The target was a putative thioesterase domain-containing protein from Anaerotignum: MDTKAFTSFLHSNIPLTEFMDIQAETYTPEKMVLSVPFAQNKNDKNTGFAGSISALMTVCGWSVMYANFHELLPKGNIVAQKTQLRYIAPITSDFRAECICNDPESKQALLDSFAERGKGKLILNIQCFCGDLLAAEMEATYYITK

The starting binder was an antibody Fv: VH: EVQLQQSGAELVKPGASVKLSCTASGFTFTNDFLHWVKQRPEQGLEWIGRIHPRDGDTKYDPKFQGKATITADTSSNTAYLQLSSLTSEDTAVYYCARVSKNGYWGQGTTLTVSS VL: DIVLTQSQKFMSTSVGDRVSVTCKASQNVGYGVAWYQQKPGQSPKALIYSATYRESGVPDRFTGSGSGTDFTLTISNVQSEDLAEYFCQQLKSYPYTFGGGTKLEIK

Predicted structure:
Amino acid sequence: MDTKAFTSFLHSNIPLTEFMDIQAETYTPEKMVLSVPFAQNKNDKNTGFAGSISALMTVCGWSVMYANFHELLPKGNIVAQKTQLRYIAPITSDFRAECICNDPESKQALLDSFAERGKGKLILNIQCFCGDLLAAEMEATYYITK
Amino acid sequence: EVQLQQSGAELVKPGASVKLSCTASGFTFTNDFLHWVKQRPEQGLEWIGRIHPRDGDTKYDPKFQGKATITADTSSNTAYLQLSSLTSEDTAVYYCARVSKNGYWGQGTTLTVSS
Amino acid sequence: DIVLTQSQKFMSTSVGDRVSVTCKASQNVGYGVAWYQQKPGQSPKALIYSATYRESGVPDRFTGSGSGTDFTLTISNVQSEDLAEYFCQQLKSYPYTFGGGTKLEIK
């Protein structure tokens, strides 16, 4: 699935992602980059809306889970269990979430646990950037459960 | 407490290569982009490129494509700038910098390319 | 490439004065401008990020303003230690270009 197809998939299945105008810039099992225009995602003070920042970062982590484990979805569901978000700097232009997932052992541990116990988890670290300014960071626990 | 400690001055001959280093402390090395900047009195400040140390992703000014290679080693919290096929035009002070909130510039490394 | 123009290369002032250093971008950069101070013999020091936000530890006499194409660094109540060259940088689009600098001299 290329980035254009994944963008359409998100908008079709998660309507809020269309309202935010989320675009997939990178879609691989190892790296996910999702972007939004500032205009649809700003607050009353003309900075990035905290709710949009949180939603974008959460969908970014969800998309990593999907890219790695979508073949399990007929028998399971991807859910976010816990997120911890720190807002670092105000956002003043278009912004993006990035998630890097380069740990094959953690992915295999999830697959093994899902096969054995009907659930598996992955802890992801998501960053939000405005250009090269780090604006927020999130640690998120995702599960795939039957 | 943020520090970017750069390697010492270099004197090299034309045609050689050099690798400059920038060691970070006082912040999480993998959370920020590190930038390299060239300064010459007549040309001012020129942005060379940047790296995201978390995955090694780089961007360069096209003028430095093929001249500059930026790398990072997360085990030592060190970014590197390699300059190849050196000429007198590469004589400059080179800075590593963090440009996010709490921006910080290293002390600079003077590179002199002379026969 | 986005060109940043600092039209005044040199400015001269006295302690206690108010001065404004300008930076004009060749195209809209939103708020994607940073300001730096470089004192003689030193590396640049970050003053302002995202056009208007002061870095920690920077005196409140330094203010950034503007958006789009026109940006200003204002120094109120100039002090003798403000003798430096001041640069703008755009951080909207690669390559992240700099202005040519403005040297501030204290009479």
């Amino acid at each position: 699935m290329d980035t254009k197809a994944f963008t359409s998939f998100l908008h079709s299945n998660i309507p809020l992602t269309e309202f935010m105008d989320i675009q997939a810039e990178t879609y691989t099992p190892e790296k996910m980059v999702l972007s939004v225009p500032f205009a649809q995602n700003k607050n009353d003070k003309n900075t990035g809306f905290a709710g949009s920042i949180s939603a974008l970062m959460t969908v970014c982590g969800w998309s990593v889970m999907y890219a790695n484990f979508h073949e399990l979805l007929p028998k399971g569901n991807i859910v976010a269990q816990k997120t911890q978000l720190r807002y670092i700097a105000p956002i003043t232009s278009d912004f993006r979430a990035e998630c890097i997932c380069n740990d094959p052992e953690s992915k295999q541990a999830l697959l093994d646990s899902f096969a054995e116990r009907g659930k598996g988890k992955l802890i992801l670290n998501i960053q939000c950037f405005c250009g090269d300014l780090l604006a927020a960071e999130m640690e998120a626990t995702y599960y795939i459960t039957k | 407490e943020v520090q970017l400690q750069q390697s010492g001055a270099e004197l090299v001959k034309p045609g050689a290569s050099v690798k400059l280093s920038c060691t970070a402390s006082g912040f999480t090395f993998t959370n920020d982009f590190l930038h390299w900047v060239k300064q010459r009195p007549e040309q001012g400040l020129e942005w060379i490129g940047r790296i995201h140390p978390r995955d090694g992703d780089t961007k360069y000014d096209p003028k430095f494509q093929g001249k500059a290679t930026i790398t990072a080693d997360t085990s030592s919290n060190t970014a590197y700038l390699q300059l190849s096929s050196l000429t007198s035009e590469d004589t400059a002070v080179y800075y590593c910098a963090r440009v996010s909130k709490n921006g910080y510039w290293g002390q600079g490394t003077t590179l002199t390319v002379s026969s | 490439d986005i060109v940043l123009t600092q039209s005044q290369k040199f400015m001269s002032t006295s302690v206690g004065d108010r001065v404004s250093v300008t930076c004009k971008a060749s195209q809209n950069v939103g708020y994607g401008v940073a300001w730096y101070q470089q004192k003689p013999g030193q590396s640049p020091k970050a003053l302002i990020y995202s056009a208007t936000y002061r870095e920690s530890g920077v005196p409140d006499r330094f203010t950034g303003s503007g958006s789009g194409t026109d940006f200003t660094l204002t120094i109120s109540n100039v002090q003798s230690e403000d003798l430096a060259e001041y640069f703008c940088q755009q951080l909207k689009s690669y390559p992240y270009t700099f202005g040519g600098g403005t040297k501030l001299e204290i009479k």

The site spanned several strands and neighbouring loops. Heavy-chain loops covered K31, I100, Q127 and F129, light-chain loops reached P90 and T92, and both chains converged on D132. Binder residues are marked HC or LC and numbered sequentially along each chain; unmarked residues are the target's. All structures were predicted, and the binding outcomes were computed from their interfaces, not measured.

## Mutant 1

HC D55->E lengthened a CDR-H2 residue that formed a salt bridge with K31 and lay against I100. HC S100->T added a methyl beside L133. This binder was predicted to fall far short of the starting design, which remained the current lead. No reliable pose emerged, so the contacts offered no explanation.

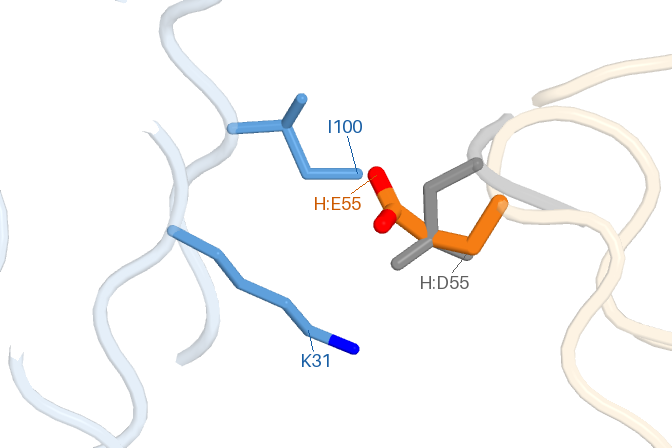
HC D55->E near K31 and I100, with the old side chain gray, the new one orange and target residues blue. These views use one predicted model apiece and draw its polar contacts as dashes; the text counts only contacts that most of the models share.

## Mutant 2

HC F33->L replaced a CDR-H1 ring resting on F129 and D132, and LC Y53->L replaced a CDR-L2 ring on P90. The prediction flagged a large affinity loss. The complex could not be modelled with confidence; leucine may lack the flat face that one or both surfaces favor.

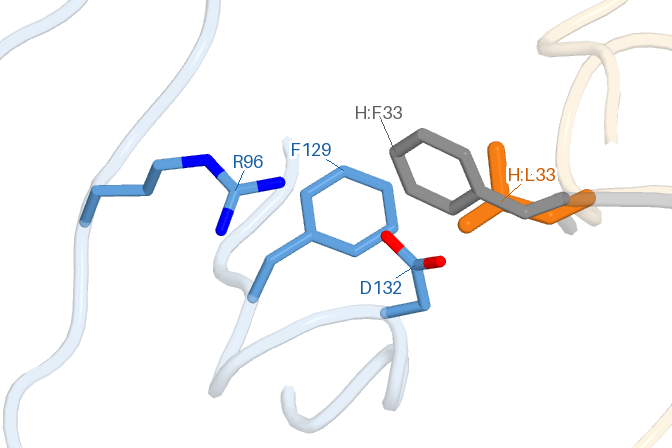
HC F33->L with R96, F129 and D132.

## Mutant 3

HC D57->E extended a CDR-H2 residue that only grazed K31. LC Y96->G removed a CDR-L3 side chain that hydrogen-bonded to D132 and packed against it. With these substitutions, predicted binding appeared enhanced, and the pair joined the current lead. HC E57 now formed a salt bridge with K31, while LC G96 made no stable contact, and LC Y49 replaced HC S100 against L133. Glutamate's extra reach plausibly helped, though relief of crowding around D132 may also have contributed.

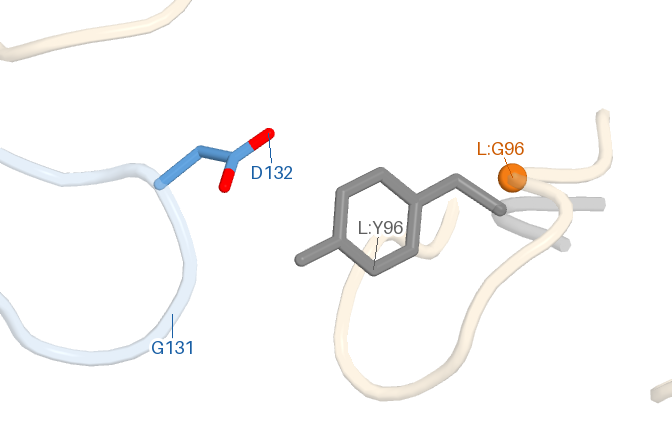
LC Y96->G beside G131 and D132.

## Mutant 4

HC F33->Y added a hydroxyl to the ring on F129 and D132. LC Y94->I removed the remaining tyrosine hydrogen-bonded to D132. This binder was predicted to outbind the current lead, and both substitutions were kept. HC Y33 preserved the packing and gained hydrogen bonds to R96 and E98, whereas LC I94 scarcely reached D132. Contacts around Q127 rearranged, and HC D32 settled against L134. A hydroxyl can both donate and accept hydrogen bonds, which probably suited the oppositely charged R96 and E98.

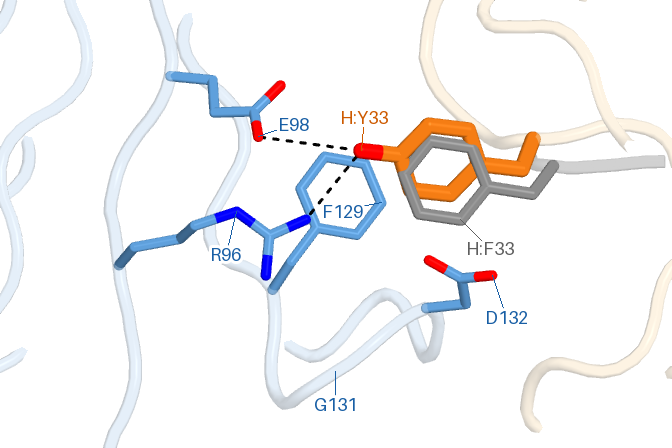
HC F33->Y among R96, E98, F129 and D132.

## Mutant 5

HC R50->K altered a CDR-H2 residue that paired with D132 but sat near the like-charged R96. HC R54->F replaced an arginine lying on I100 and N125, with a backbone hydrogen bond to N102. The model flagged a loss of affinity, so the current lead stood. HC K50 kept the salt bridge, and HC F54 packed against E30, K31, I100 and N102. However, the pose shifted and HC N31 lost its hydrogen bonds to Q127 and E137, which the new packing apparently did not repay.

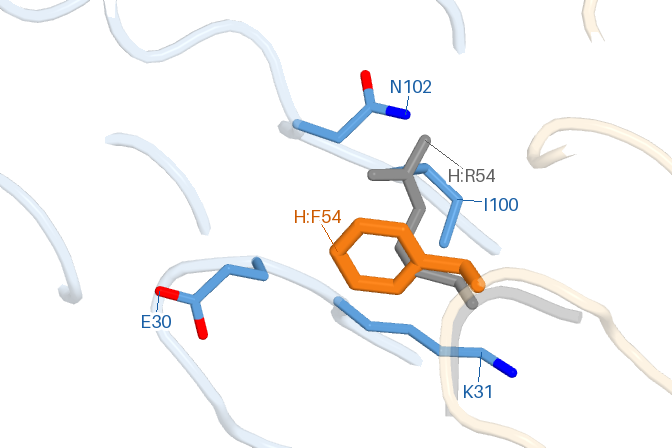
HC R54->F near E30, K31, I100 and N102, with the earlier binder superposed on the new pose.

## Mutant 6

HC R54->Y put another ring in place of the arginine on I100 and N125. HC S100->I replaced a CDR-H3 serine that by now packed on L134 and hydrogen-bonded to its backbone. In their presence, predicted binding appeared greatly diminished. HC Y54 lay against E30, K31 and N102, and the binder shifted, again detaching HC N31. HC I100 touched F129 and L134 but had no hydroxyl for the backbone bond. Trading polar anchors for bulk was the likely cost.

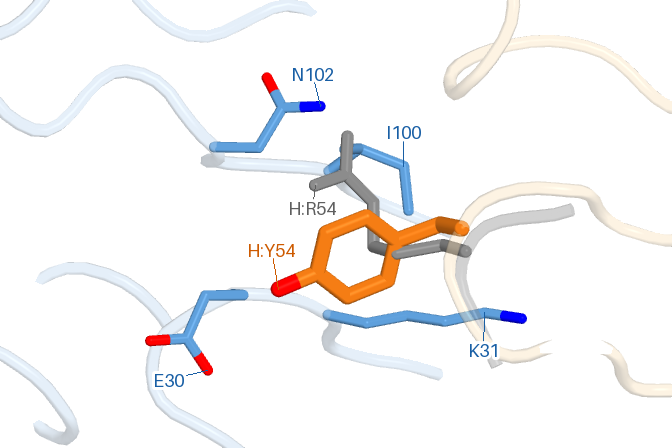
HC R54->Y near E30, K31, I100 and N102, with the earlier binder superposed on the new pose.

## Mutant 7

HC Y33->F removed the hydroxyl engaging R96 and E98, and LC L91->F enlarged a CDR-L3 residue packed on L133. This binder was predicted to underperform the current lead. HC F33 retained only the packing, and LC F91 merely brushed residues C130 to L133. HC S100 and HC K101 also lost their bonds to the backbone of L134 and I88. The result fitted a useful role for the hydroxyl without isolating it.

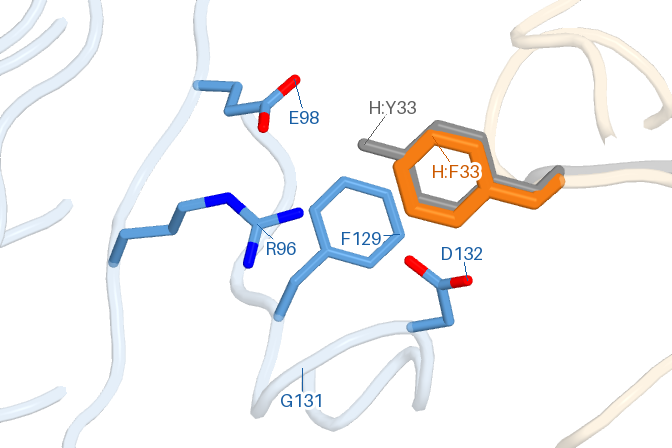
HC Y33->F among R96, E98, F129 and D132.

## Mutant 8

HC V99->I enlarged a CDR-H3 residue in marginal contact with L133, while LC Y53->N replaced the ring on P90 with a small amide. The calculation flagged a steep drop in affinity and gave no trustworthy pose. Aromatic rings stack well on proline, so losing that contact was one possible cause.

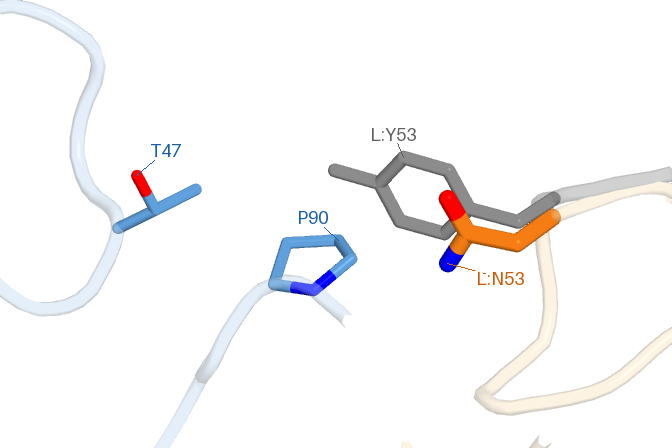
LC Y53->N near T47 and P90, with the mutant superposed on the earlier pose.

## Mutant 9

HC Y33->F again removed the hydroxyl bonded to R96 and E98, this time alongside HC R54->I at the I100 and N125 contact. With this pair, modelled binding appeared much weaker. HC I54 touched I100 and N102, but the pose moved, HC N31 lost its bonds, and HC K101 approached the like-charged R86. Losing polar contacts from both HC Y33 and HC N31 probably compounded the damage.

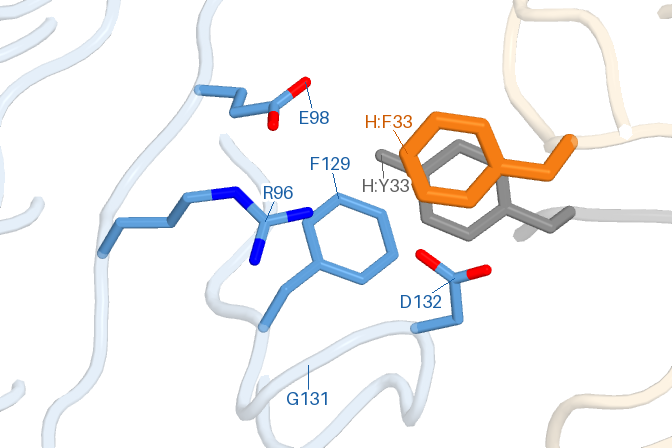
HC Y33->F with R96, E98, F129 and D132.

## Mutant 10

HC Y33->E exchanged the ring on F129 and D132 for a carboxylate, and LC Y53->I changed the ring on P90 to a branched aliphatic. The binder was predicted to trail the current lead badly, and its placement was uncertain. Two aromatic contacts had been given up, and an acid near E98 and D132 might have been repelled.

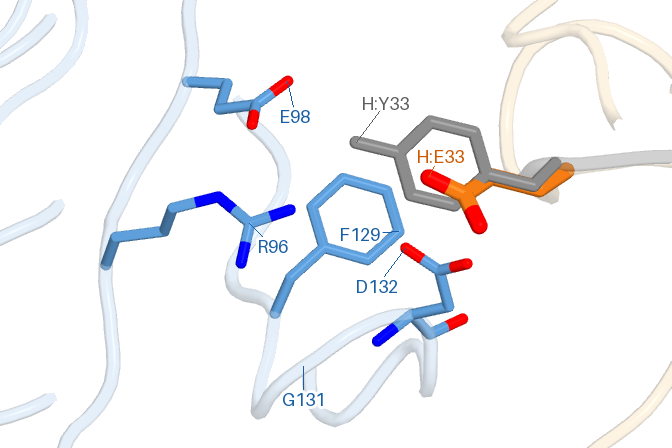
HC Y33->E near R96, E98, F129 and D132, with the mutant superposed on the earlier pose.

## Mutant 11

HC D55->E again lengthened the partner of K31, and HC S100->W replaced the serine bonded to the L134 backbone. A large affinity loss was flagged in the prediction, with no dependable pose. Tryptophan may have been too big, but HC E55 had also been present when mutant 1 gave no clear pose, so either could have been responsible.

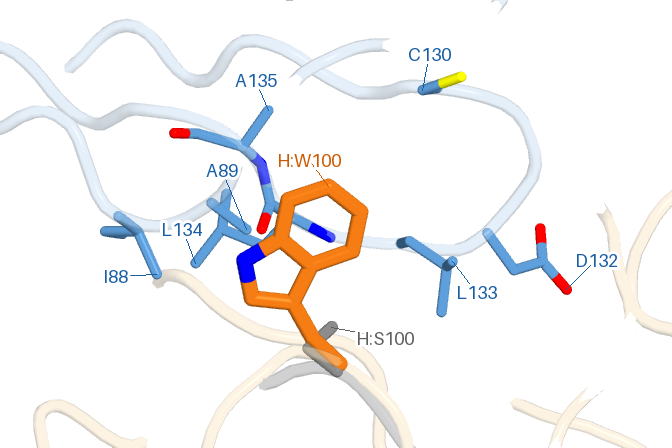
HC S100->W near I88, A89, L133 and L134, with the mutant superposed on the earlier pose.

## Mutant 12

HC D32->N neutralized a CDR-H1 residue resting on L134, and HC R54->Y revisited the contact with I100 and N125. In their presence, computed binding appeared diminished. HC N32 made no steady contact, and HC Y54 met E30, I100 and N102. As with the earlier substitutions at HC R54, the pose shifted and HC N31 released Q127 and E137, suggesting that the arginine helped hold the binder in register.

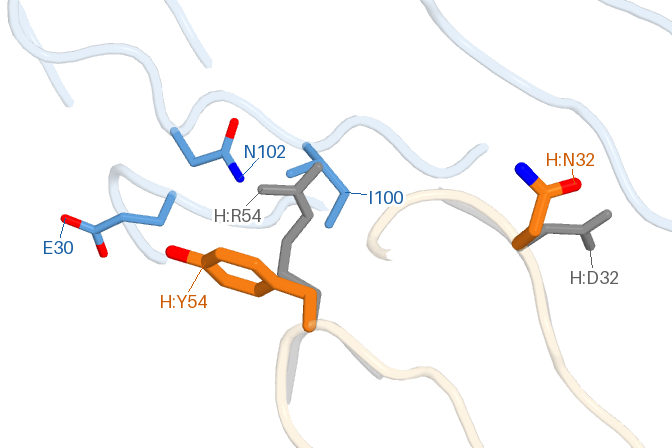
HC R54->Y and HC D32->N near E30, I100 and N102, with the earlier binder superposed on the new pose.

## Mutant 13

HC H35->L and HC R50->Y changed two partners of D132, one packed against it and the other salt-bridged to it. This binder was expected to bind far more weakly than the current lead. No convincing pose was found, perhaps because the target's carboxylate had lost its countercharge and faced more hydrophobic neighbours.

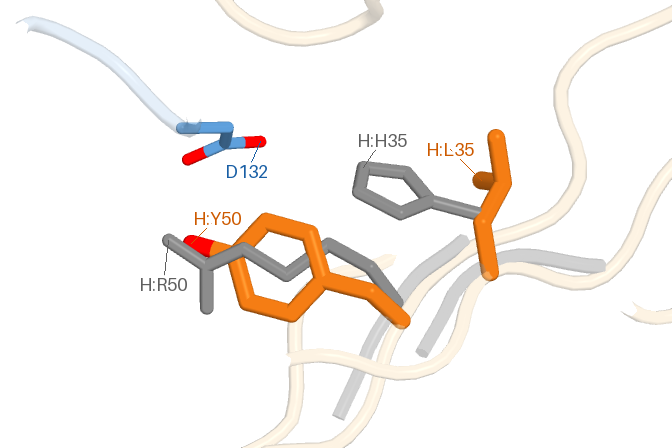
HC R50->Y and HC H35->L around D132, with the mutant superposed on the earlier pose.

## Mutant 14

HC D32->P put proline at the L134 contact, and HC R54->N shortened the side chain on I100 and N125. The model flagged a severe affinity loss. HC N54 kept I100 and the backbone bond to N102, but HC P32 only skimmed Q127. In the shifted pose, HC N31 lost E137 and HC Y33 lost R96 and D132. Proline may have distorted CDR-H1, adding to the effect of removing the arginine.

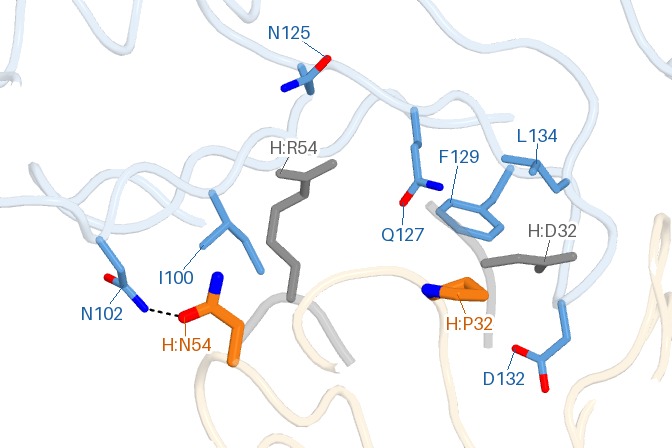
HC R54->N and HC D32->P with I100, N102, Q127 and L134.

## Mutant 15

HC Y33->R replaced the tyrosine bonded to R96 and E98, while HC R54->W placed an indole at the I100 and N125 contact. With both present, predicted binding appeared sharply reduced, and the pose was unresolved. An arginine close to R96 and HC R50 could have concentrated too much positive charge, though the tryptophan's bulk was equally suspect.

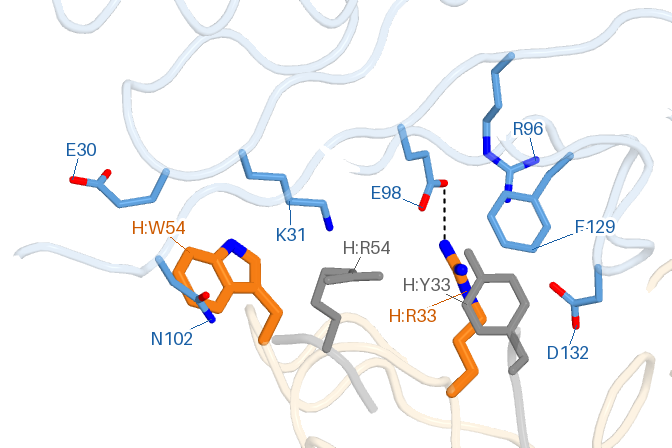
HC Y33->R and HC R54->W with K31, R96, E98, N102 and F129.

## Mutant 16

LC G30->D and LC G32->L added side chains at two CDR-L1 positions that had no steady target contact. This binder was predicted to outbind the current lead and took its place. LC D30 hydrogen-bonded to S93, and LC L32 packed against C130. LC L91 gained packing and a backbone-to-backbone bond with D132, although HC H52 left F129. The pair probably filled unused space, matching a carboxylate to a hydroxyl and a leucine to a nonpolar side chain.

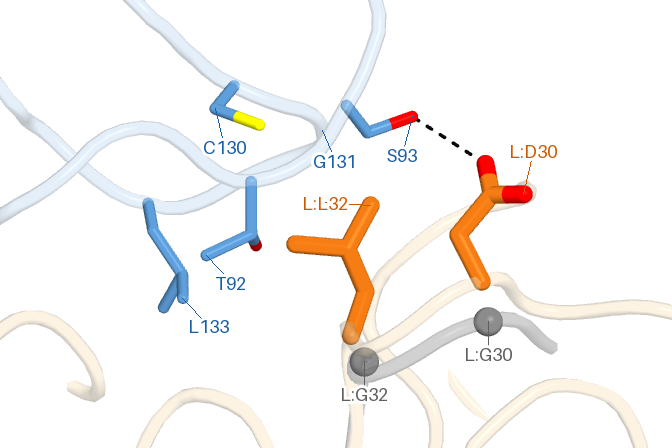
LC G32->L and LC G30->D beside T92, S93, C130 and L133.

## Mutant 17

HC R50->N removed the salt bridge to D132, and LC I94->Y restored the original tyrosine where isoleucine had hardly touched that residue. The prediction flagged a large loss of affinity. LC Y94 regained its hydrogen bond, but HC N50 barely reached D132, and HC Y33 lost R96 and D132. A neutral hydrogen bond apparently could not stand in for the charge pair.

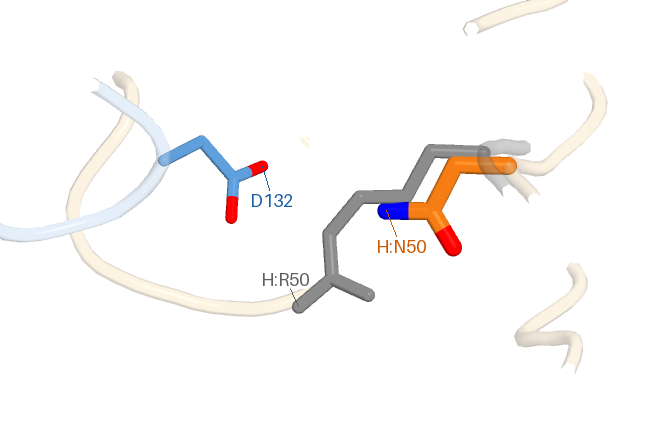
HC R50->N beside D132.

## What the predictions favor

The best design was mutant 16, carrying HC F33->Y, HC D57->E, LC G30->D, LC G32->L, LC Y94->I and LC Y96->G. Its interface was modelled with confidence, and it was predicted to bind far better than the start.

Its sequence was: VH: EVQLQQSGAELVKPGASVKLSCTASGFTFTNDYLHWVKQRPEQGLEWIGRIHPRDGETKYDPKFQGKATITADTSSNTAYLQLSSLTSEDTAVYYCARVSKNGYWGQGTTLTVSS VL: DIVLTQSQKFMSTSVGDRVSVTCKASQNVDYLVAWYQQKPGQSPKALIYSATYRESGVPDRFTGSGSGTDFTLTISNVQSEDLAEYFCQQLKSIPGTFGGGTKLEIK

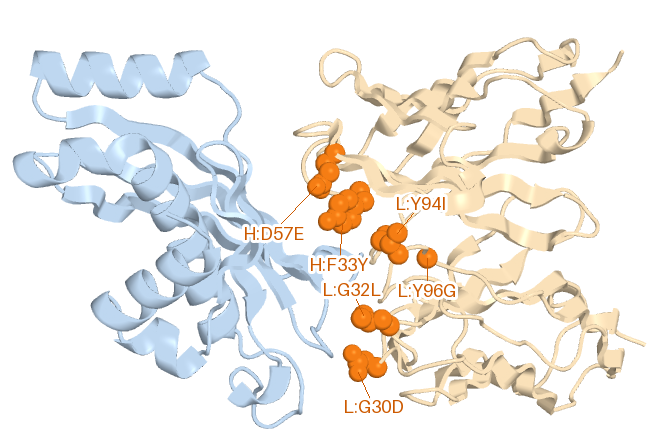
The final complex, with the target pale blue, the binder pale orange and the substituted side chains as orange spheres.

Because substitutions came in pairs, the preferences at single positions remained inferences. The predictions favored a positive charge on D132 from HC R50, with HC H35 alongside; the two CDR-L3 tyrosines there were dispensable. They favored HC Y33, with its ring on F129 and its hydroxyl between R96 and E98, and the acids HC D55 and HC E57 facing K31. HC R54 across I100 and N125 went with keeping HC N31 bonded to Q127 and E137. The small HC S100 and the long HC K101 supplied bonds to the target's backbone at L134 and I88. On the light chain, the preferred set was LC Y53 on P90, LC D30 at S93, and leucines against C130 and L133.

The predictions argued against removing the charge at HC R50, replacing HC R54, enlarging HC S100, lengthening HC D55, or giving up the ring at HC Y33 or LC Y53. Extra packing was generally a poor trade when it displaced the polar contacts already in place.